How does a small helical protein grip a surface where greasy side chains lie among charged and polar ones? Covering the greasy parts releases water, but any polar group buried along with them needs a new partner. That is the problem posed by this target, a bacterial response regulator transcription factor.

The target's sequence is: MFSLGTNAGIGLTIDTGKSASILLVEDDVDIALVMESWLRSQRYSVQVAKSGEEALQILQDSRFDILILDWMLPGLSGLQVCQHARREGDNCLIIMLTNKAHVAEKEIALDAGADDYLTKPFNLRELSARLRALLRRPKLFRGFTYQIKDLILDCSKFTVQKGGVDVPLLPREFALLEFLMRNADVVFSPEEILNNVWASEAQASPDTIRTYIKKLRRKLDTPGRLSMFRTVHSVGYCLDSDNV

The starting minibinder's sequence is: GLTKAQKERQEFILGLNDEAIENQADIHKYFKGVYKDAKEDLAEYEEKTKSGELPYSEEYYQQLKDDVYYGKIDVKNSGAELERLKKLREKNAN

Structure prediction before any mutation:
Amino acid sequence: MFSLGTNAGIGLTIDTGKSASILLVEDDVDIALVMESWLRSQRYSVQVAKSGEEALQILQDSRFDILILDWMLPGLSGLQVCQHARREGDNCLIIMLTNKAHVAEKEIALDAGADDYLTKPFNLRELSARLRALLRRPKLFRGFTYQIKDLILDCSKFTVQKGGVDVPLLPREFALLEFLMRNADVVFSPEEILNNVWASEAQASPDTIRTYIKKLRRKLDTPGRLSMFRTVHSVGYCLDSDNV
Amino acid sequence: GLTKAQKERQEFILGLNDEAIENQADIHKYFKGVYKDAKEDLAEYEEKTKSGELPYSEEYYQQLKDDVYYGKIDVKNSGAELERLKKLREKNAN
């Protein structure tokens, strides 16, 4: 049992390895196919409804973390779907997609219970940033010491020890290790790691994450033993506290 | 001919499609790197255990073999998705 977001901040696996679930309500098949592919690549669980009526049928039997609602749907509009969900006590996060940019339409959507509003045209990374913001609880970065077995990370001194020996890390290696230690045993995709640790780096890619995990393994793992940075095939990585 | 609204829709869809393709290409490259590293790690471990530099661990050896096996599958699957998005791009361009 998990509350909304469990301080997810971002991404699918921060919430204890469970994918955030999305209902995408979009009547345009070609738009829906591209958006579905993108959202799945971001490790969301996605179901598509092609009309407001279909969306309401699905919502009778299923709950979602996020509803992405196109405002302009044939028949029952996205606004009406939003209103219905709120009347039924559904506390899911709702983002409305629309051609309407005026302040009055934004007020109408927010008054109906939407949590965010995105005007067309938009790009997929813009959509993803808004989804991350909706799911994010504030990250409170404080000067902490993290310790798992003989691995000690001091955030205030930017130092790392393994087995009582100082291990020099580059700034981004330290940031990656801190993120993984703070979230020990939680699986993150390369994209989720990228968005949390490389958020301002336009040049970073999923391959950047692979390279840095390799660097951390070389510096911190015991040769010939299972890595503390466990690869979860097709998904990503976690710090496996048992292997530290 | 396409109306102004239809051209705007097409441009929007193609923009989304191109962005999705770019992202999937990065994912495919990532998995190719993972597979390459897995093969190198397995080969290195086989050499070092044969030479006596490292002790043999069946558990670790099996993990390295699994990494190669699943790495190959991930390359295949991510490449197939990239191809699917490219075909969708062709459809949406027409």

Every structure and outcome here is computed rather than measured, with judgements of binding resting on predicted interfaces.

The binder begins with two helices against the target. The early turns of the first lie over the target's Ile31, Val34, Phe122 and Leu124, and the end of the second reaches its Asp30 and Leu33. Other parts of both helices meet a separate region, around the target's Arg210 and His233. Each variant is made from the best design so far and compared with it.

What does tyrosine in place of the binder's His28 do to complex formation? It is predicted to leave it essentially unaffected. Neither ring makes steady contact with the target from this spot on the first helix, so the larger aromatic surface has no evident partner. Histidine stays.

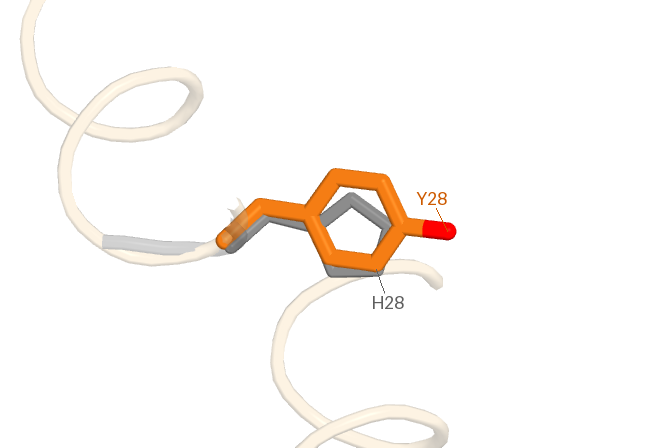
Tyrosine in place of the binder's His28, with no target residue near enough to draw; close-ups show old side chains in gray, new ones in orange and target residues in blue. Each close-up shows one of several predicted models, with close polar atoms joined by dashes; the text follows the consensus of the predictions, so the two can differ.

Do tyrosine in place of Arg9, isoleucine in place of Asp26 and glutamate in place of Val34, all on the binder's first helix, together help, hurt or make no difference? They are predicted to hurt badly, and the variant cannot be placed on the target with confidence. Before the edits, Arg9 forms salt bridges with the target's Asp28 and Asp30, while the binder's Asp26 and Val34 rest against the target's Pro206 and Arg210. Tyrosine cannot supply a positive charge to that acidic pair, which is a plausible cause, but the blame cannot be divided among simultaneous edits. None is kept.

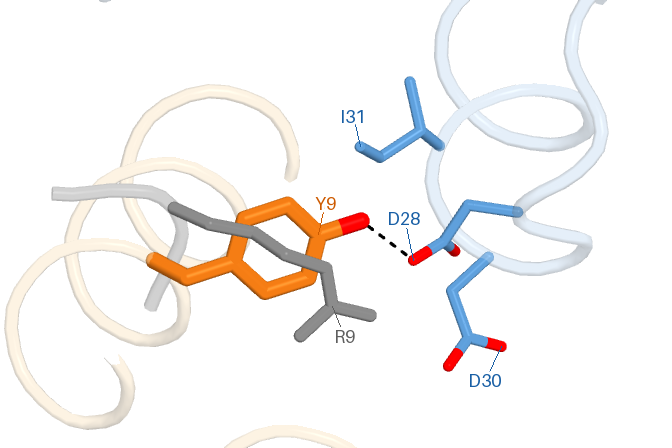
Tyrosine in place of the binder's Arg9, with the target's Asp28, Asp30 and Ile31.

Would leucine in place of the binder's Asn17 change how it holds the target? Yes, it is predicted to bind more strongly. Both side chains lie against the target's Val34, but valine offers an amide no hydrogen bond, so leucine is probably the better match. Leucine also favours a helix more than asparagine does. Among other adjustments, the binder's Leu88 and Lys91 settle against the target's Asp30, while Arg9 loses its salt bridge to that residue. Leu17 is carried forward.

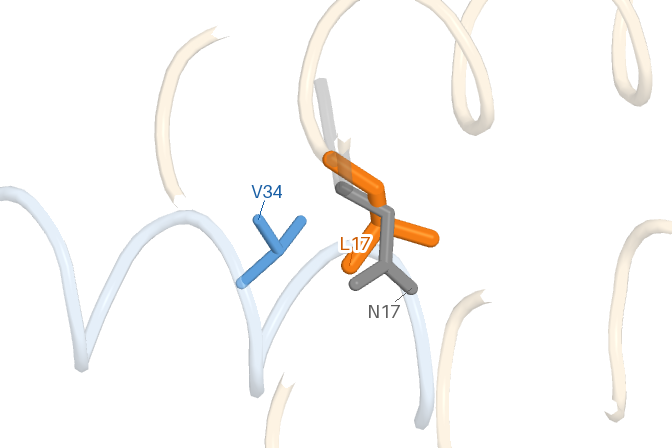
Leucine in place of the binder's Asn17, beside the target's Val34.

Would you expect lysine in place of the binder's Glu11 to help it engage the target? No, predicted engagement is about the same. Neither side chain has a lasting partner on the target, which may be why reversing the charge matters so little. The binder's Asp67 comes away from the target's His233 at no apparent cost. Glutamate stays.

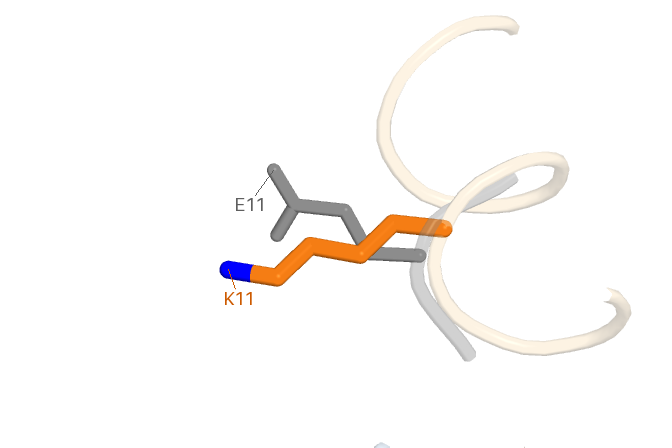
Lysine in place of the binder's Glu11, with no target residue close enough to show.

How is binding affected by phenylalanine in place of Glu19, arginine in place of Lys29 and histidine in place of Phe31, made together in the binder? Very negatively, by prediction, with no reliable placement of the complex. Glu19 normally lies along the target's Asn123, Leu124 and Arg125, hydrogen bonding to the backbone of the last two and forming a salt bridge with Arg125. Phenylalanine is bulkier and can make none of those polar bonds. However, Lys29 touches the target's Asp207 and Phe31 its Ser234, so any of the edits could contribute. All are dropped.

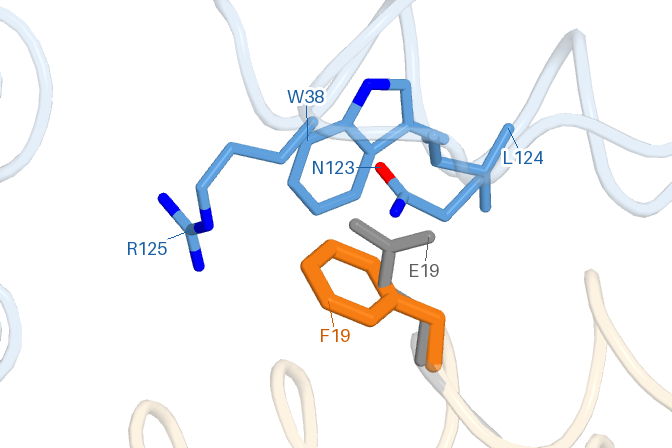
Phenylalanine in place of the binder's Glu19, with the target's Trp38, Asn123, Leu124 and Arg125.

Is alanine in place of the binder's Asn23 affinity-enhancing, affinity-reducing or neutral? It is predicted to be affinity-reducing. Asparagine, on the first helix, leans on the target's Trp38 and hydrogen bonds to its Ser41. Alanine still touches the tryptophan but has no polar group to offer, suggesting that this contact alone is not enough. Asparagine is retained.

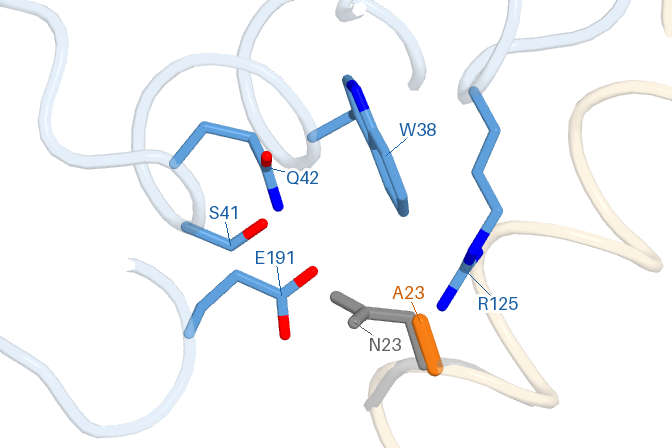
Alanine in place of the binder's Asn23, with target residues including Trp38, Ser41 and Gln42.

What follows for complex formation from glycine in place of the binder's Glu19? It is predicted to be disfavoured. The packing and polar bonds along the target's Asn123 to Arg125 vanish, leaving only a faint touch on its Trp38. The binder's Leu16 also loses contact with the target's Val34. An emptied space and a more flexible helix are both reasonable explanations. Glutamate remains.

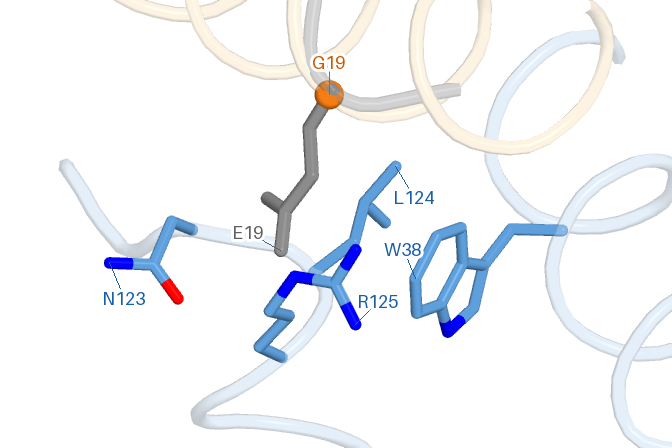
Glycine in place of the binder's Glu19, near the target's Trp38, Asn123, Leu124 and Arg125.

Does methionine in place of the binder's Gln24 help, hurt or do neither? It is predicted to help. Glutamine only grazes the target's Ser41, and methionine only grazes Ser37 and Ser41, while the binder's Asp74 loses a hydrogen bond to the backbone of the target's Ser234. A less polar side chain may sit more comfortably at this edge, but the contacts do not really explain the gain. Met24 is carried forward.

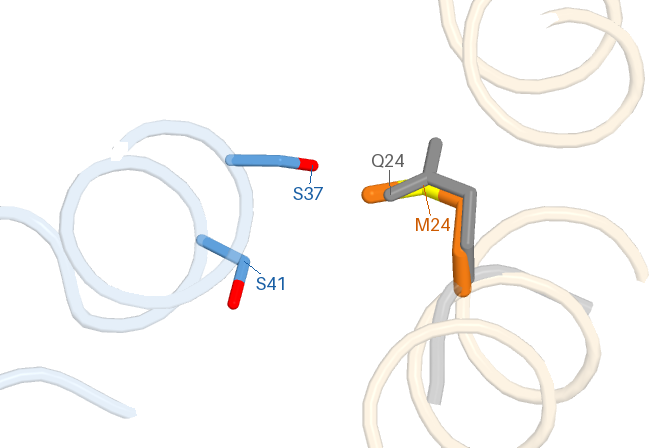
Methionine in place of the binder's Gln24, by the target's Ser37 and Ser41, with the old binder laid onto the new pose.

Would methionine in place of the binder's Leu17 make it bind any differently? Yes, far more weakly, according to the prediction. Methionine still meets the target's Val34. Elsewhere, the binder's Glu40 gains a salt bridge with the target's Lys214, and its Lys91 stops packing against the target's Asp30. These changes hardly account for so large a drop. Since leucine outperforms both asparagine and methionine, its branched shape may matter along with its greasiness. Leucine stays.

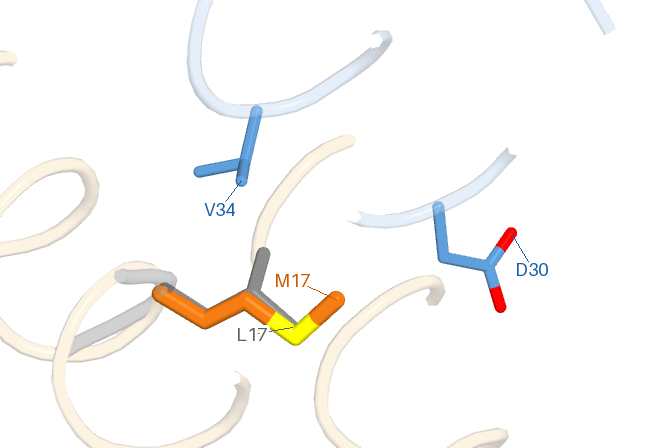
Methionine in place of the binder's Leu17, with the target's Asp30 and Val34 and the old binder laid onto the new pose.

Should arginine in place of the binder's Gln10 improve engagement? No, the modelled engagement seems unaffected. Although position 10 is next to Arg9 in the sequence, a helix turns successive side chains in different directions, and neither glutamine nor arginine here keeps hold of the target. The edit is not taken up.

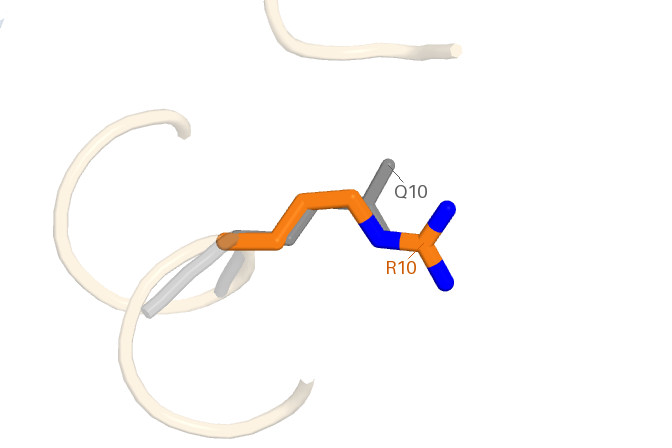
Arginine in place of the binder's Gln10, the old binder laid onto the new pose, with no target residue near enough to draw.

How does binding respond to glutamate in place of the binder's Asn23? In the prediction, it hardly does. Glutamate keeps the contact with the target's Trp38, trades the hydrogen bond with Ser41 for one with Gln42, and adds a salt bridge to Arg125. It also comes close to the like charge of the target's Glu191, which may cancel the benefit. Taken with the alanine variant, this suggests that the position wants a hydrogen bond but has a choice of partners. Asparagine remains.

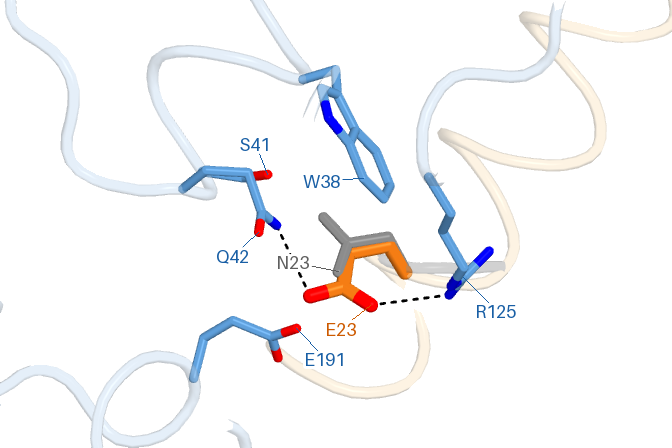
Glutamate in place of the binder's Asn23, among the target's Trp38, Ser41, Gln42, Arg125 and Glu191, with the old binder laid onto the new pose.

How would you classify a variant with lysine in place of the binder's Asp26, glutamate in place of its Gly33 and phenylalanine in place of its Arg84? It is predicted to be affinity-enhancing, and the binder shifts on the target. On the second helix, Arg84 only brushes the target's Leu33 and Ser37, whereas phenylalanine packs against Leu33, a natural pairing of nonpolar groups. Position 33 of the binder has no steady contact either way, though replacing glycine could stiffen the helix. Asp26 has no regular partner by now, and lysine puts a positive charge near the target's Arg125, which looks unhelpful. No edit can be credited alone, and all three are carried forward.

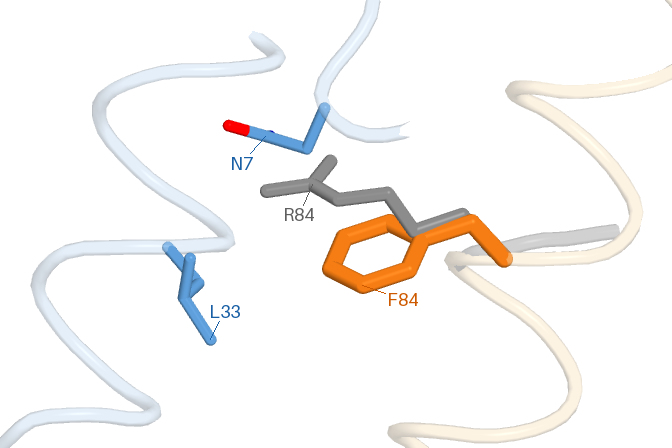
Phenylalanine in place of the binder's Arg84, with the target's Asn7 and Leu33 and the old binder laid onto the new pose.

What happens to complex formation with leucine in place of the binder's Ala20? It is predicted to be disfavoured. Alanine lightly touches the target's Val34, Trp38 and Leu124, and leucine presses more fully on Val34 and Trp38. Yet the binder moves: Asn23 loses its hydrogen bond to the target's Ser41, and Leu88 and Lys91 lose their packing on the target's Leu33 and Asp30, respectively. The larger side chain probably acts as a wedge. Alanine is kept.

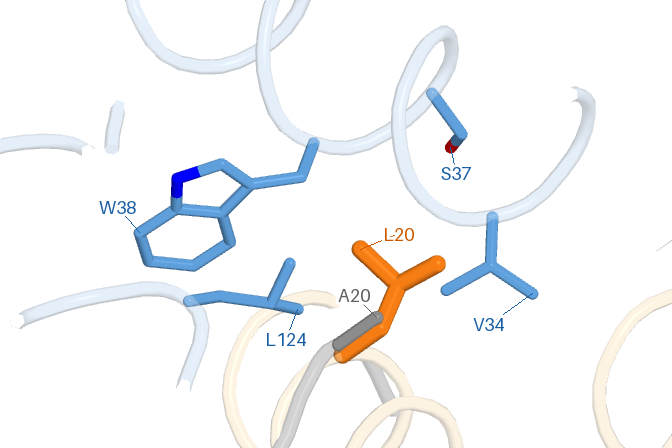
Leucine in place of the binder's Ala20, with the target's Val34, Ser37, Trp38 and Leu124.

Is valine in place of the binder's Glu19 helpful, harmful or neutral? It is predicted to be neutral. The backbone hydrogen bonds and the salt bridge to the target's Arg125 disappear, but the binder repositions and valine nestles against the target's Trp38 and Leu124. Nonpolar packing can apparently stand in for the polar bonds, whereas glycine, in an earlier design, supplies neither. Glutamate stays.

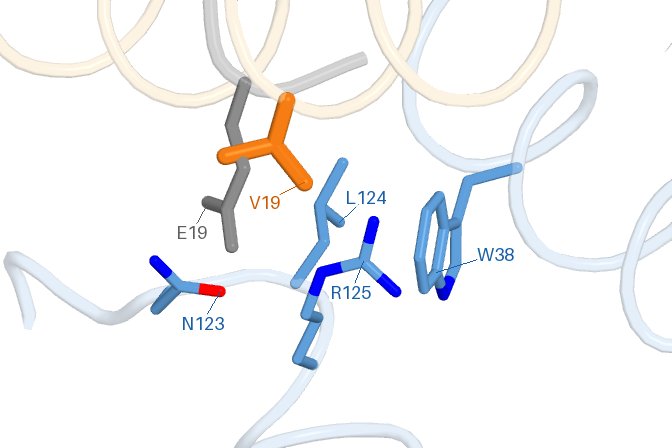
Valine in place of the binder's Glu19, with the target's Trp38, Asn123, Leu124 and Arg125.

Would leucine in place of the binder's Ile27 alter its hold on the target? No, predicted binding is essentially no different. The pose shifts, but both isomers merely skim the target's Ser41, so their branching probably has little to act on. Isoleucine remains.

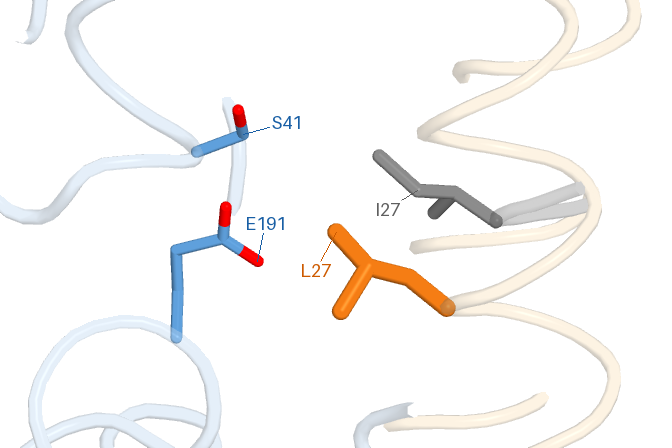
Leucine in place of the binder's Ile27, near the target's Ser41 and Glu191.

Would you expect proline in place of the binder's Leu16 to aid engagement? No, it is predicted to hinder it severely, and no dependable binding arrangement emerges. Leucine sits against the target's Val34, Phe122 and Leu124. Proline has less reach and lacks the backbone hydrogen that a helix needs, so it likely damages both the packing and the helix that presents it. Leucine is retained.

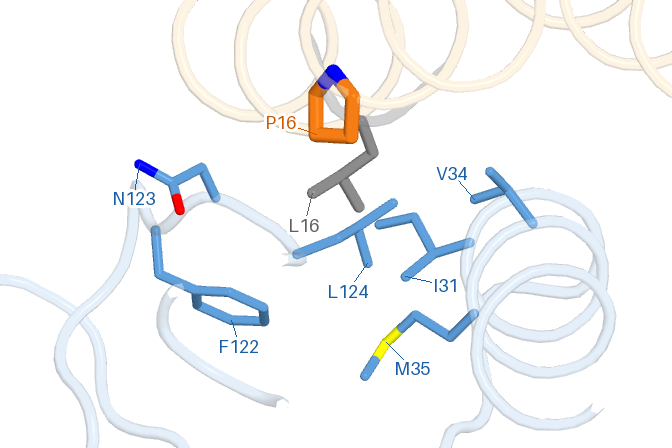
Proline in place of the binder's Leu16, laid onto the earlier design's pose, with target residues including Val34, Phe122 and Leu124.

The best design overall adds Leu17, Met24, Lys26, Glu33 and Phe84 to the starting binder. It is predicted to bind far better than the start, through a confidently modelled interface that no longer includes steady contacts around the target's Arg210 and His233.

Its sequence is: GLTKAQKERQEFILGLLDEAIENMAKIHKYFKEVYKDAKEDLAEYEEKTKSGELPYSEEYYQQLKDDVYYGKIDVKNSGAELEFLKKLREKNAN

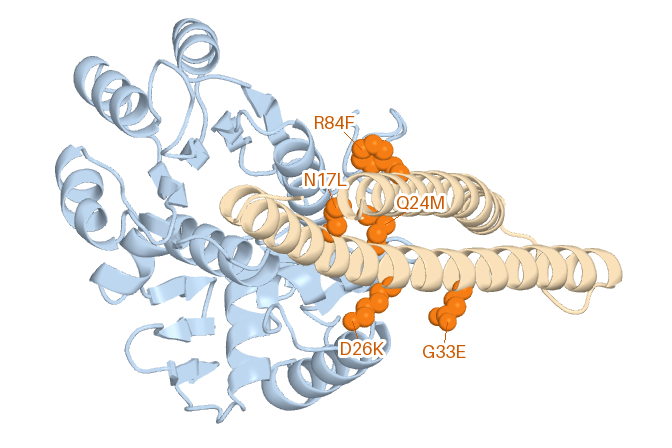
The whole final complex, with the target in pale blue, the binder in pale orange and side chains that differ from the start as orange spheres.

What, then, does this target want? The predictions favour an unbroken helix laying nonpolar side chains, the binder's Phe12, Ile13, Leu16 and Leu17, across the patch formed by the target's Ile31, Val34, Phe122 and Leu124. Leucine is the preferred residue of those tried at binder position 17, and small alanine is preferred to leucine at 20. Position 19 does well with either glutamate bonding to the target's backbone and Arg125 or valine packing on its Trp38 and Leu124. Position 23 favours a hydrogen-bonding side chain, and methionine improves on glutamine at 24.

Around that core, the favoured design sets Arg9 against the target's Asp28 and Glu81 against its Ser37, covers its Leu33 with Phe84 and Leu88, and meets its Asp30 with Lys91 and Asn92, though none of these is tested alone. The edits at binder positions 10, 11, 27 and 28 make little predicted difference. The predictions argue against proline at 16, methionine at 17, glycine at 19, extra bulk at 20 and the loss of a polar group at 23.